Mutating an antibody Fv against a Bacteroidota histidine kinase

The target was a histidine kinase from Bacteroidota, possibly just one domain of it. The site ran across several strands and the adjoining loops and helices, with a hydrophobic patch bordered by charged side chains.

Target sequence: MADKFHLENAISNLIDNALKYGGNEISLSYQNLDGFHCFSVTDNGGKLSKAQAKRIFDKFYRIPQGNVHNVKGFGIGLYYSKKVIEKHNGKLEVSIAKNLTKFQACLP

Starting Fv: VH: EVKLLESGPGLVAPSESLSITCTISGFSLTDYYVSWIRQPPGKGLEWLGVIRNEEDKIFNSLFKSRLSITRDNSKSQVFLEMDSLQTDDTAMYYCAKDNTFTGPRYWGQGTSVTVSS VL: EIVMTQSPKFMSTSIGDRVNITCKATQNIESFVTWYQQKPGQSPQALIFLSDRRFTGVPARFTGSGSGTDFTLTINNVKSEDLADYFCLQYLQKPYTFGSGTKLEIK

Computed backbone of the complex, before any changes:
């Protein structure tokens, strides 16, 4: 059975990343989609490219260093957050639209 | 009631392009994804790709160079385009409502596409 | 890509029998398996998601089980209307991949 404490920590990590690395606008939203509980954290920080989004959940993925100053440390723990959510029969996904980064976690 | 209906050309010559329209009702394209799947005659199912929005599309890598998926929310339509068809692209083509949490759940009836000279 | 190996490919059974259809994934997919029924001339119909949860309206004689890599669809008390092809799908990650299918015939 899933541990509520670990699930709460996984969701809190999504919010913490948005607070640390998002711009000055962060949106939280909830939807019920076909009986699934979906929580979204959207930020306007623009720190994540579409290419990086494809890899942000990889276990050992690190944002390439160099002239990407404000993204150091971004995404740490997202692999583990994704795995915890999957253990709870949920899905964690990321999408990019212009400067908006949206993380959506959906659970049954 | 959730409905999806595919409309396609039926017969396509080799090396030509395929265009299929999926018309949906009973759900919003802003909330749910549409997946495309095909089934060659007498064979299994092949997932082609999904559109989440115009800036977020995922294609099966086996078809990625030949596929385009677009949508028109005002018409409740999703479009599949495939280039450079060959005879082994002959199949029934389906669109399906996909919420990522169950996979494709509601399927259209499909449209048959035959690639023949 | 995650490969789903489905067996058997073909099965002939009698009304009232119990049928097991299996899918094996090449890697751990937790419980992210959906099972489909495709009757002749029709599009697929979803039966079970998350390995063991029936969609609304699906008869209780259809049950699913398994987690990790090994998954089973069980049809108890087979009826004549169960003549169909059956497919598993993994949907943990894209590309989604289907099992090759099982054709169930009724003697």
């Amino acid at each position: 059975m899933a541990d509520k404490f670990h699930l709460e920590n996984a969701i809190s990590n999504l919010i913490d990343n948005a607070l640390k690395y998002g711009g000055n606008e962060i949106s939280l939203s909830y939807q019920n989609l076909d009986g699934f509980h979906c929580f979204s954290v959207t930020d306007n920080g623009g720190k994540l490219s579409k290419a990086q989004a494809k890899r942000i959940f990889d276990k050992f993925y690190r944002i390439p260093q160099g002239n990407v100053h404000n993204v150091k440390g971004f995404g740490i723990g997202l692999y583990y957050s994704k795995k915890v959510i999957e253990k709870h029969n949920g899905k964690l996904e990321v999408s990019i639209a212009k400067n908006l980064t949206k993380f959506q976690a959906c659970l049954p | 009631e959730v409905k999806l209906l595919e409309s396609g050309p039926g017969l396509v010559a080799p090396s030509e392009s395929l265009s299929i329209t999926c018309t949906i009702s009973g759900f919003s394209l802003t909330d749910y994804y549409v997946s495309w799947i095909r089934q060659p005659p007498g064979k299994g199912l092949e997932w082609l790709g999904v559109i989440r929005n115009e800036e977020d599309k995922i294609f099966n890598s086996l078809f990625k160079s030949r596929l385009s998926i677009t949508r028109d929310n005002s018409k409740s339509q999703v479009f599949l385009e495939m280039d450079s068809l060959q005879t082994d692209d002959t199949a029934m083509y389906y669109c399906a409502k996909d919420n990522t949490f169950t996979g494709p759940r509601y399927w259209g009836q499909g449209t048959s596409v035959t690639v023949s000279s | 890509e995650i490969v789903m190996t489905q067996s058997p490919k073909f099965m002939s059974t009698s009304i009232g029998d119990r049928v097991n259809i299996t899918c094996k994934a090449t890697q751990n997919i937790e419980s992210f398996v959906t099972w489909y029924q495709q009757k002749p001339g029709q599009s697929p119909q979803a039966l079970i998601f998350l390995s063991d949860r029936r969609f609304t309206g699906v008869p209780a004689r259809f049950t699913g089980s398994g987690s990790g890599t090994d998954f089973t669809l069980t049809i108890n008390n087979v009826k004549s209307e169960d003549l169909a092809d059956y497919f598993c799908l993994q949907y943990l990650q894209k590309p989604y991949t289907f099992g090759s299918g099982t054709k169930l015939e009724i003697k």

Numbering is sequential along each chain; antibody residues are marked VH or VL, and unmarked residues are the target's. All structures and changes in binding were computed, not measured. Each trial was compared with the parent, the best design up to that point.

The first trial, VH T100P in CDR-H3, gave a predicted interface far worse than the parent's. Proline kept the backbone hydrogen bond to Lys91 and packed against it, but VH Asp31 and VH Phe101 lost Leu33, and VL Lys94 moved near the like-charged Lys91. The ring may have constrained this version of the loop unfavorably.

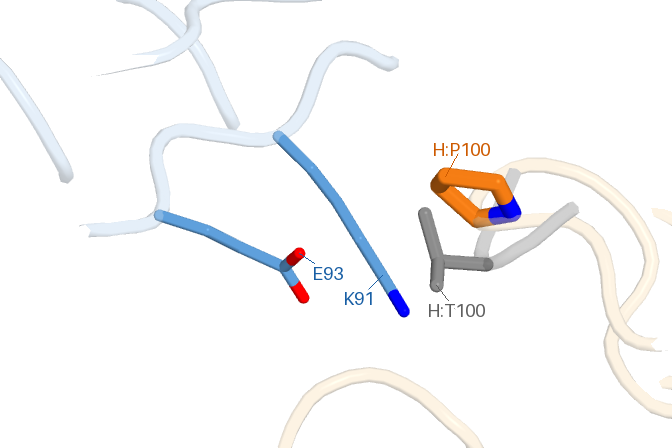
VH T100P beside Lys91 and Glu93, with the old side chain gray, the new one orange and target residues blue. The close-ups each come from a single predicted structure, whose polar contacts are dashed; the text follows the consensus of the predictions, so the two can differ.

With VH Y32Q + R52Y + F101E, predicted binding got much worse, and no reliable pose emerged. VH Tyr32 had contacted Leu33 and Asp34, VH Arg52 had paired with Glu93, and VH Phe101 had packed on Leu33, Phe36, Cys38, Lys91 and Cys106. A carboxylate in that largely hydrophobic patch was probably costly, though the mutations could not be separated.

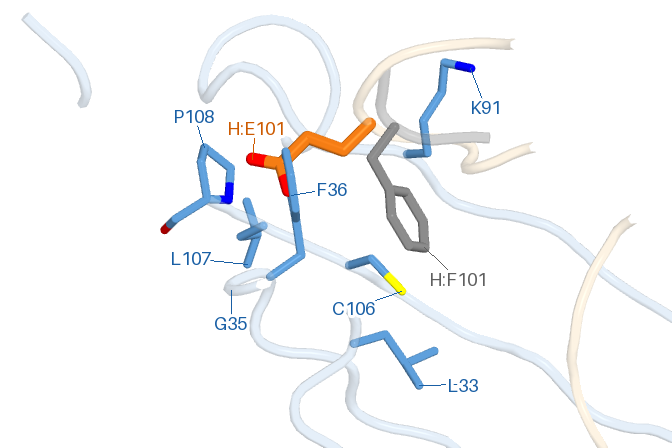
VH F101E laid onto the parent's pose, near Leu33, Phe36 and Cys106.

VH F101I raised the predicted affinity. Isoleucine kept Phe36 and Cys106, exchanging the ring's other contacts for Gly90, Leu107 and Pro108. VH Asn99, VH Thr100 and VH Asp56 also gained packing, on Phe36, Lys91 and Ser95 respectively. The smaller aliphatic side chain seemed to let the loop seat more closely, and this became the parent.

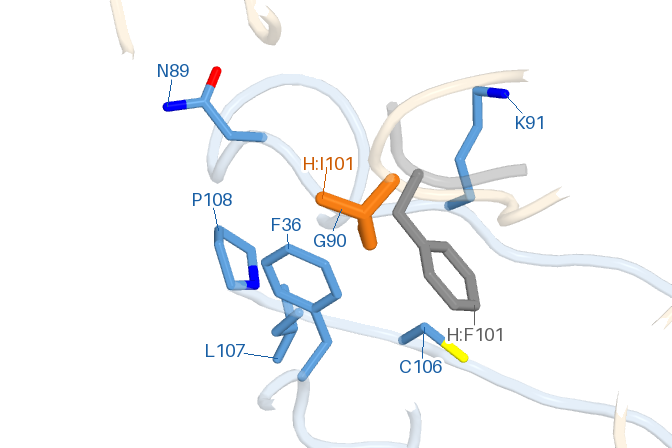
VH F101I among Phe36, Gly90, Cys106, Leu107 and Pro108.

The VH Y33F + K97L + VL F32L variant showed far poorer modelled binding and could not be placed with confidence. VH Tyr33 had only grazed Glu93, but VH Lys97 had formed a salt bridge with Asp34, and VL Phe32 had covered Glu86, Asn89, Gly90 and Lys91. Losing either the charge pair or the flat ring could have mattered.

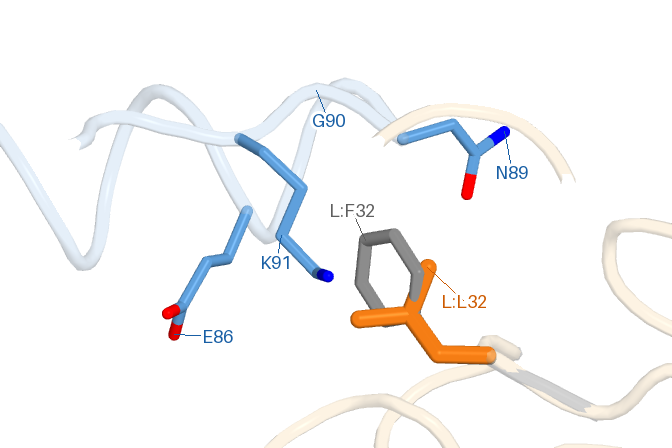
VL F32L laid onto the parent's pose, beside Glu86, Asn89, Gly90 and Lys91.

For VL F49I + R53M + L92K, the computed interface was much worse than the parent's, with no dependable pose. The framework residue VL Phe49 had packed on Phe36, VL Arg53 had brushed Asn89 and Pro108, and VL Leu92 had rested on Glu86. The lost aromatic pairing was one plausible cause.

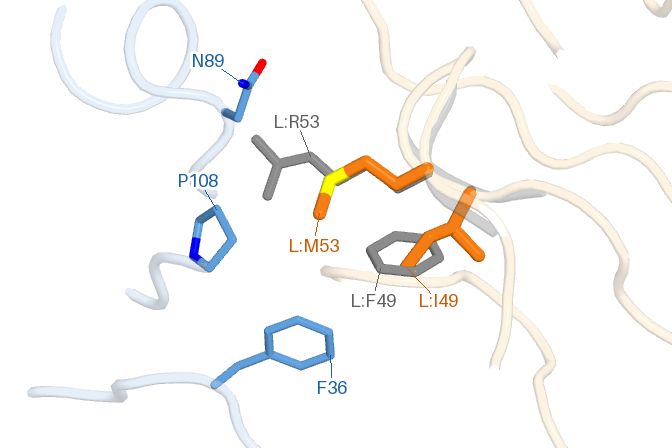
VL R53M and VL F49I laid onto the parent's pose, near Phe36, Asn89 and Pro108.

When it came to VH Y33R + D56H + VL L50Q, predicted binding fell sharply and the pose was uncertain. VH Tyr33 had been marginal, VH Asp56 had packed on Ser95, and VL Leu50 on Asn89 and Pro108. A polar glutamine may have suited the proline ring less well, but it was not tested alone.

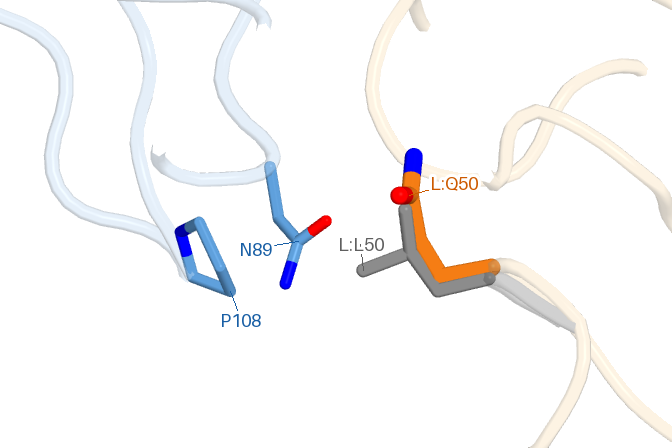
VL L50Q laid onto the parent's pose, next to Asn89 and Pro108.

VL E30Y, in CDR-L1, lowered the expected affinity. Glutamate had made a salt bridge with the helix residue Lys87, whereas tyrosine only packed on Glu86 and Lys87. The extra packing apparently did not repay the lost charge pair.

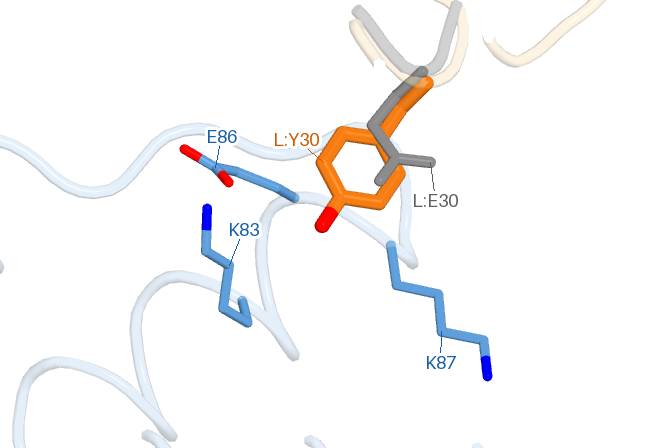
VL E30Y beside Lys83, Glu86 and Lys87.

The VL F32H variant showed much poorer predicted binding. Phenylalanine had lain over Glu86 and the stretch from Asn89 to Lys91. Histidine is smaller and more polar, but without a trustworthy pose the contacts could not explain the loss.

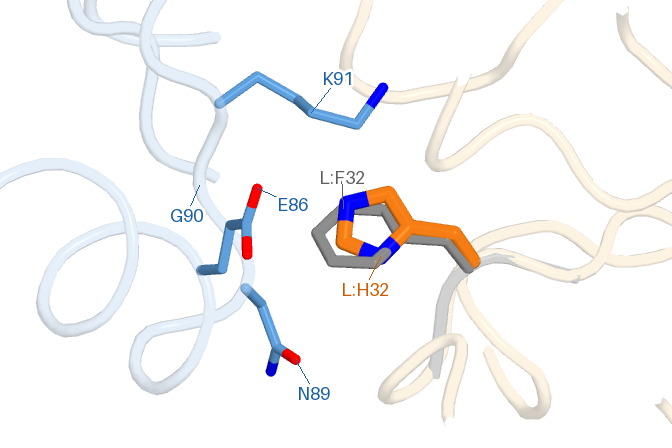
VL F32H laid onto the parent's pose, over Glu86, Asn89, Gly90 and Lys91.

VH T100P + VL F32H + K94R gave a better predicted interface than the parent's and was carried forward. VH Pro100 packed on Lys91 and Cys106, giving up the threonine's hydrogen bonds to Lys91 and Glu93. VL His32 packed on Glu86 and Asn89 and hydrogen-bonded to the Gly90 backbone. VL Arg94 kept the salt bridge to Glu93, although close to Lys91. Elsewhere, VL Tyr96 gained a hydrogen bond to Lys91 and VL Glu30 gained packing on Glu86. Proline and histidine had each done badly alone, the proline beside VH Phe101, so their effects seemed to depend on context. No single mutation could take the credit.

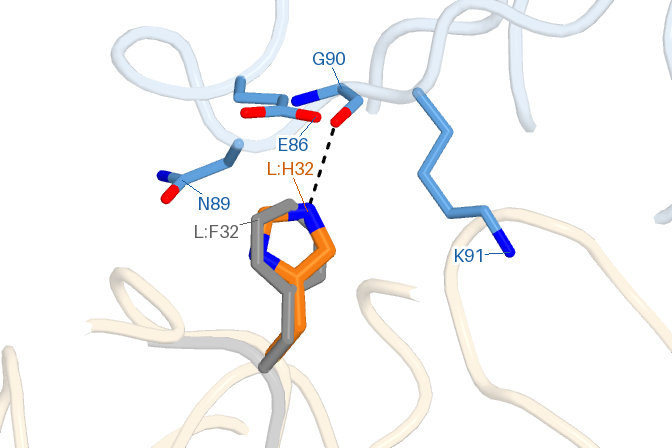
VL F32H with Glu86, Asn89, Gly90 and Lys91.

With VH R52K + VL E30Y + L92F, modelled binding stayed about where it was, and the parent was kept. VH Lys52 retained the hydrogen bond to the Val94 backbone but lost the Glu93 salt bridge, and VL Tyr96 lost Lys91, while VL Arg94 moved clear of that lysine. VL Tyr30 and VL Phe92 packed where their predecessors had. In this parent VL Glu30 no longer bridged to Lys87, perhaps making tyrosine easier to accept.

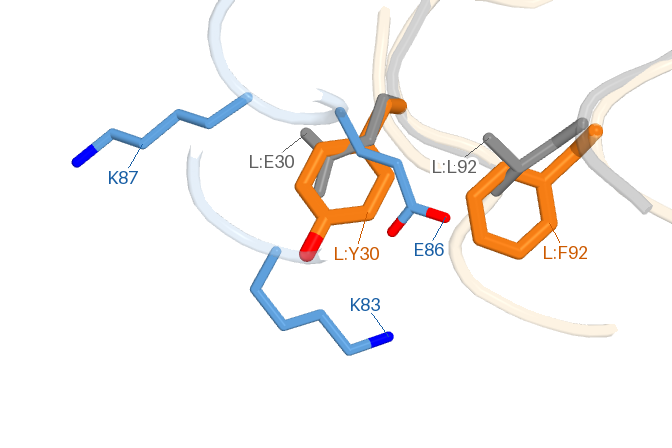
VL E30Y and VL L92F near Lys83, Glu86 and Lys87.

VH P100S + I101V + VL R94K greatly lowered the predicted affinity. Serine lost Cys106, and valine, a carbon shorter than isoleucine, lost Gly90 and Leu107. VL Lys94 kept the Glu93 salt bridge, while VL Glu30 came near the like-charged Glu86. Thinner CDR-H3 packing was a likely contributor.

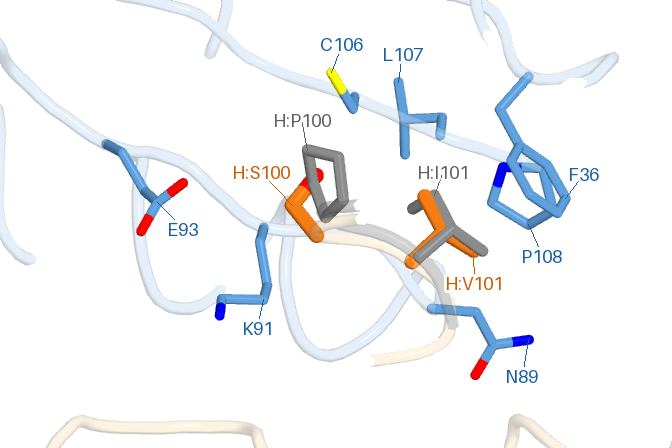
VH I101V and VH P100S near Phe36, Lys91, Cys106, Leu107 and Pro108.

The VH Y32K + I101V + VL R94T variant showed far poorer computed binding and no credible pose. VH Tyr32 had packed on Leu33 and Asp34 and hydrogen-bonded to the latter's backbone. The mutations removed that ring, shortened the side chain facing Phe36 and took away a partner for Glu93, leaving the cause unresolved.

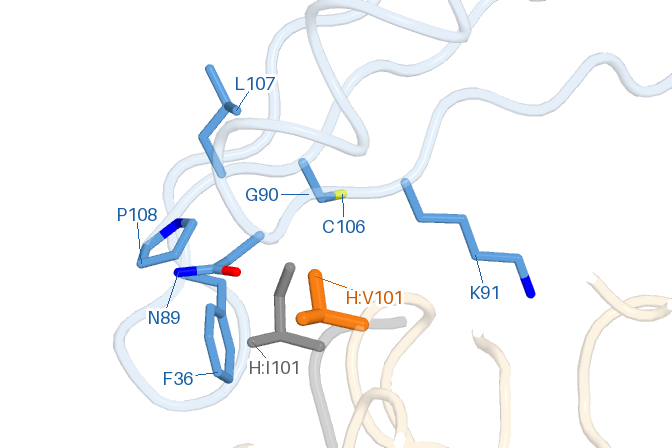
VH I101V among Phe36, Gly90, Cys106, Leu107 and Pro108.

For VH E54D, in CDR-H2, the predicted interface was about equal to the parent's, which stayed. Glutamate had made no steady contact, whereas aspartate hydrogen-bonded to Ser95 and paired with Lys102. VH Asp56 gained a salt bridge to Lys50, but VH Glu55 lost its hydrogen bonds to Lys50 and Lys98, so gains and losses may have cancelled.

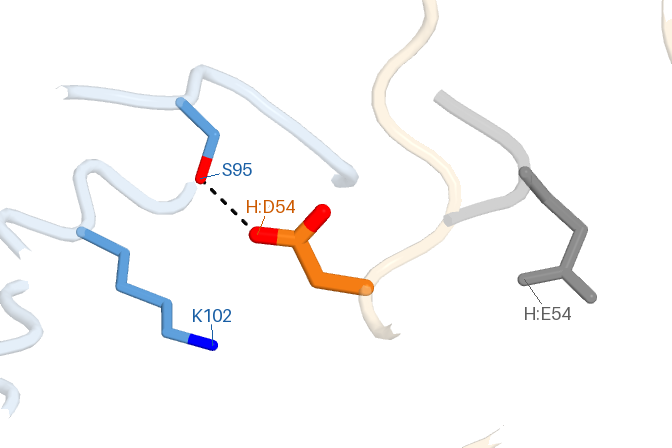
VH E54D beside Ser95 and Lys102, with the parent laid onto the new pose.

With VH E55I + VL H32Y + R94K, expected binding got much worse. VH Ile55 left Lys50 and Lys98 for Ser95, Ala97, Leu100 and Lys102. VL Tyr32 added a hydrogen bond to the Glu86 backbone, and VL Lys94 still paired with Glu93. However, VH Arg52 lost Glu93 and Val94, VH Tyr32 lost its bond to Asp34, and VL Glu30 approached Glu86. These polar penalties probably outweighed the new packing.

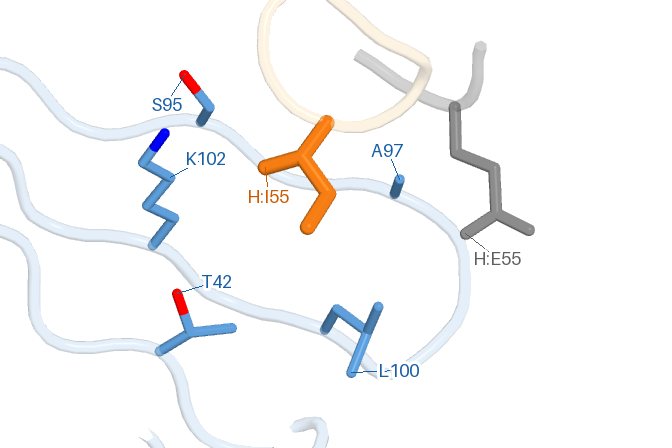
VH E55I near Ser95, Ala97, Leu100 and Lys102, with the parent laid onto the new pose.

VH N99I + I101L + VL R94G left the predicted affinity roughly unchanged and was not adopted. VH Ile99 added Asp34 to its Phe36 contact, and VH Leu101 kept all the isoleucine's partners and added Lys91. VL Gly94 shed both the Glu93 salt bridge and the repulsion from Lys91. VH Pro100 lost Lys91 and VL His32 lost Glu86, so the changes may have offset one another.

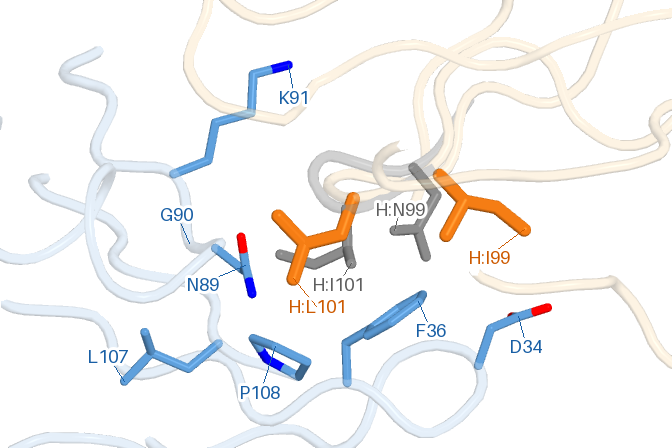
VH I101L and VH N99I near Asp34, Phe36, Lys91, Leu107 and Pro108.

The best design overall carried VH T100P + F101I + VL F32H + K94R. It was predicted to bind better than the starting Fv, with moderate confidence in the modelled interface.

Final Fv: VH: EVKLLESGPGLVAPSESLSITCTISGFSLTDYYVSWIRQPPGKGLEWLGVIRNEEDKIFNSLFKSRLSITRDNSKSQVFLEMDSLQTDDTAMYYCAKDNPITGPRYWGQGTSVTVSS VL: EIVMTQSPKFMSTSIGDRVNITCKATQNIESHVTWYQQKPGQSPQALIFLSDRRFTGVPARFTGSGSGTDFTLTINNVKSEDLADYFCLQYLQRPYTFGSGTKLEIK

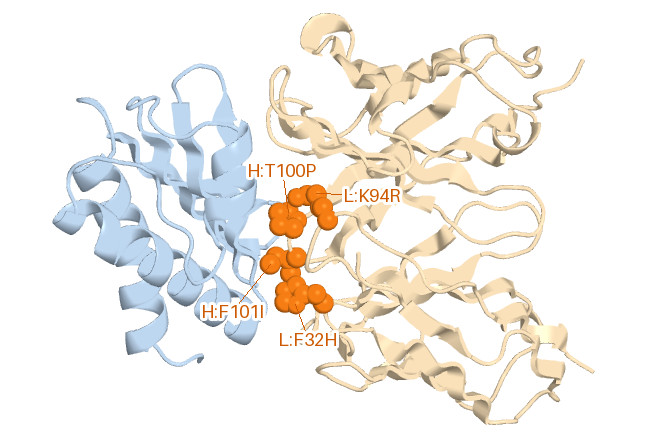
The final complex, with the target pale blue, the Fv pale orange and side chains that differ from the start as orange spheres.

Above all, the predictions favored an aliphatic side chain at VH 101 filling the patch around Phe36, Cys106, Leu107 and Pro108. Isoleucine had the clearest support and leucine was tolerated in combination, while valine and glutamate appeared only in much poorer variants. VH Pro100 and VL His32, packing on Lys91 and bonding to Gly90 respectively, were favored only together and alongside VL Arg94.

Around that core, the preferred designs kept aromatic rings at VH 32 and VL 49, leucine at VL 50, lysine at VH 97 for Asp34, and a positive partner for Glu93 at VH 52 or VL 94, though these rested on combined mutations. The predictions argued against shrinking the CDR-H3 side chains, trading a formed salt bridge to Lys87 for packing alone, or adding hydrophobic contact in CDR-H2 at the expense of its polar bonds.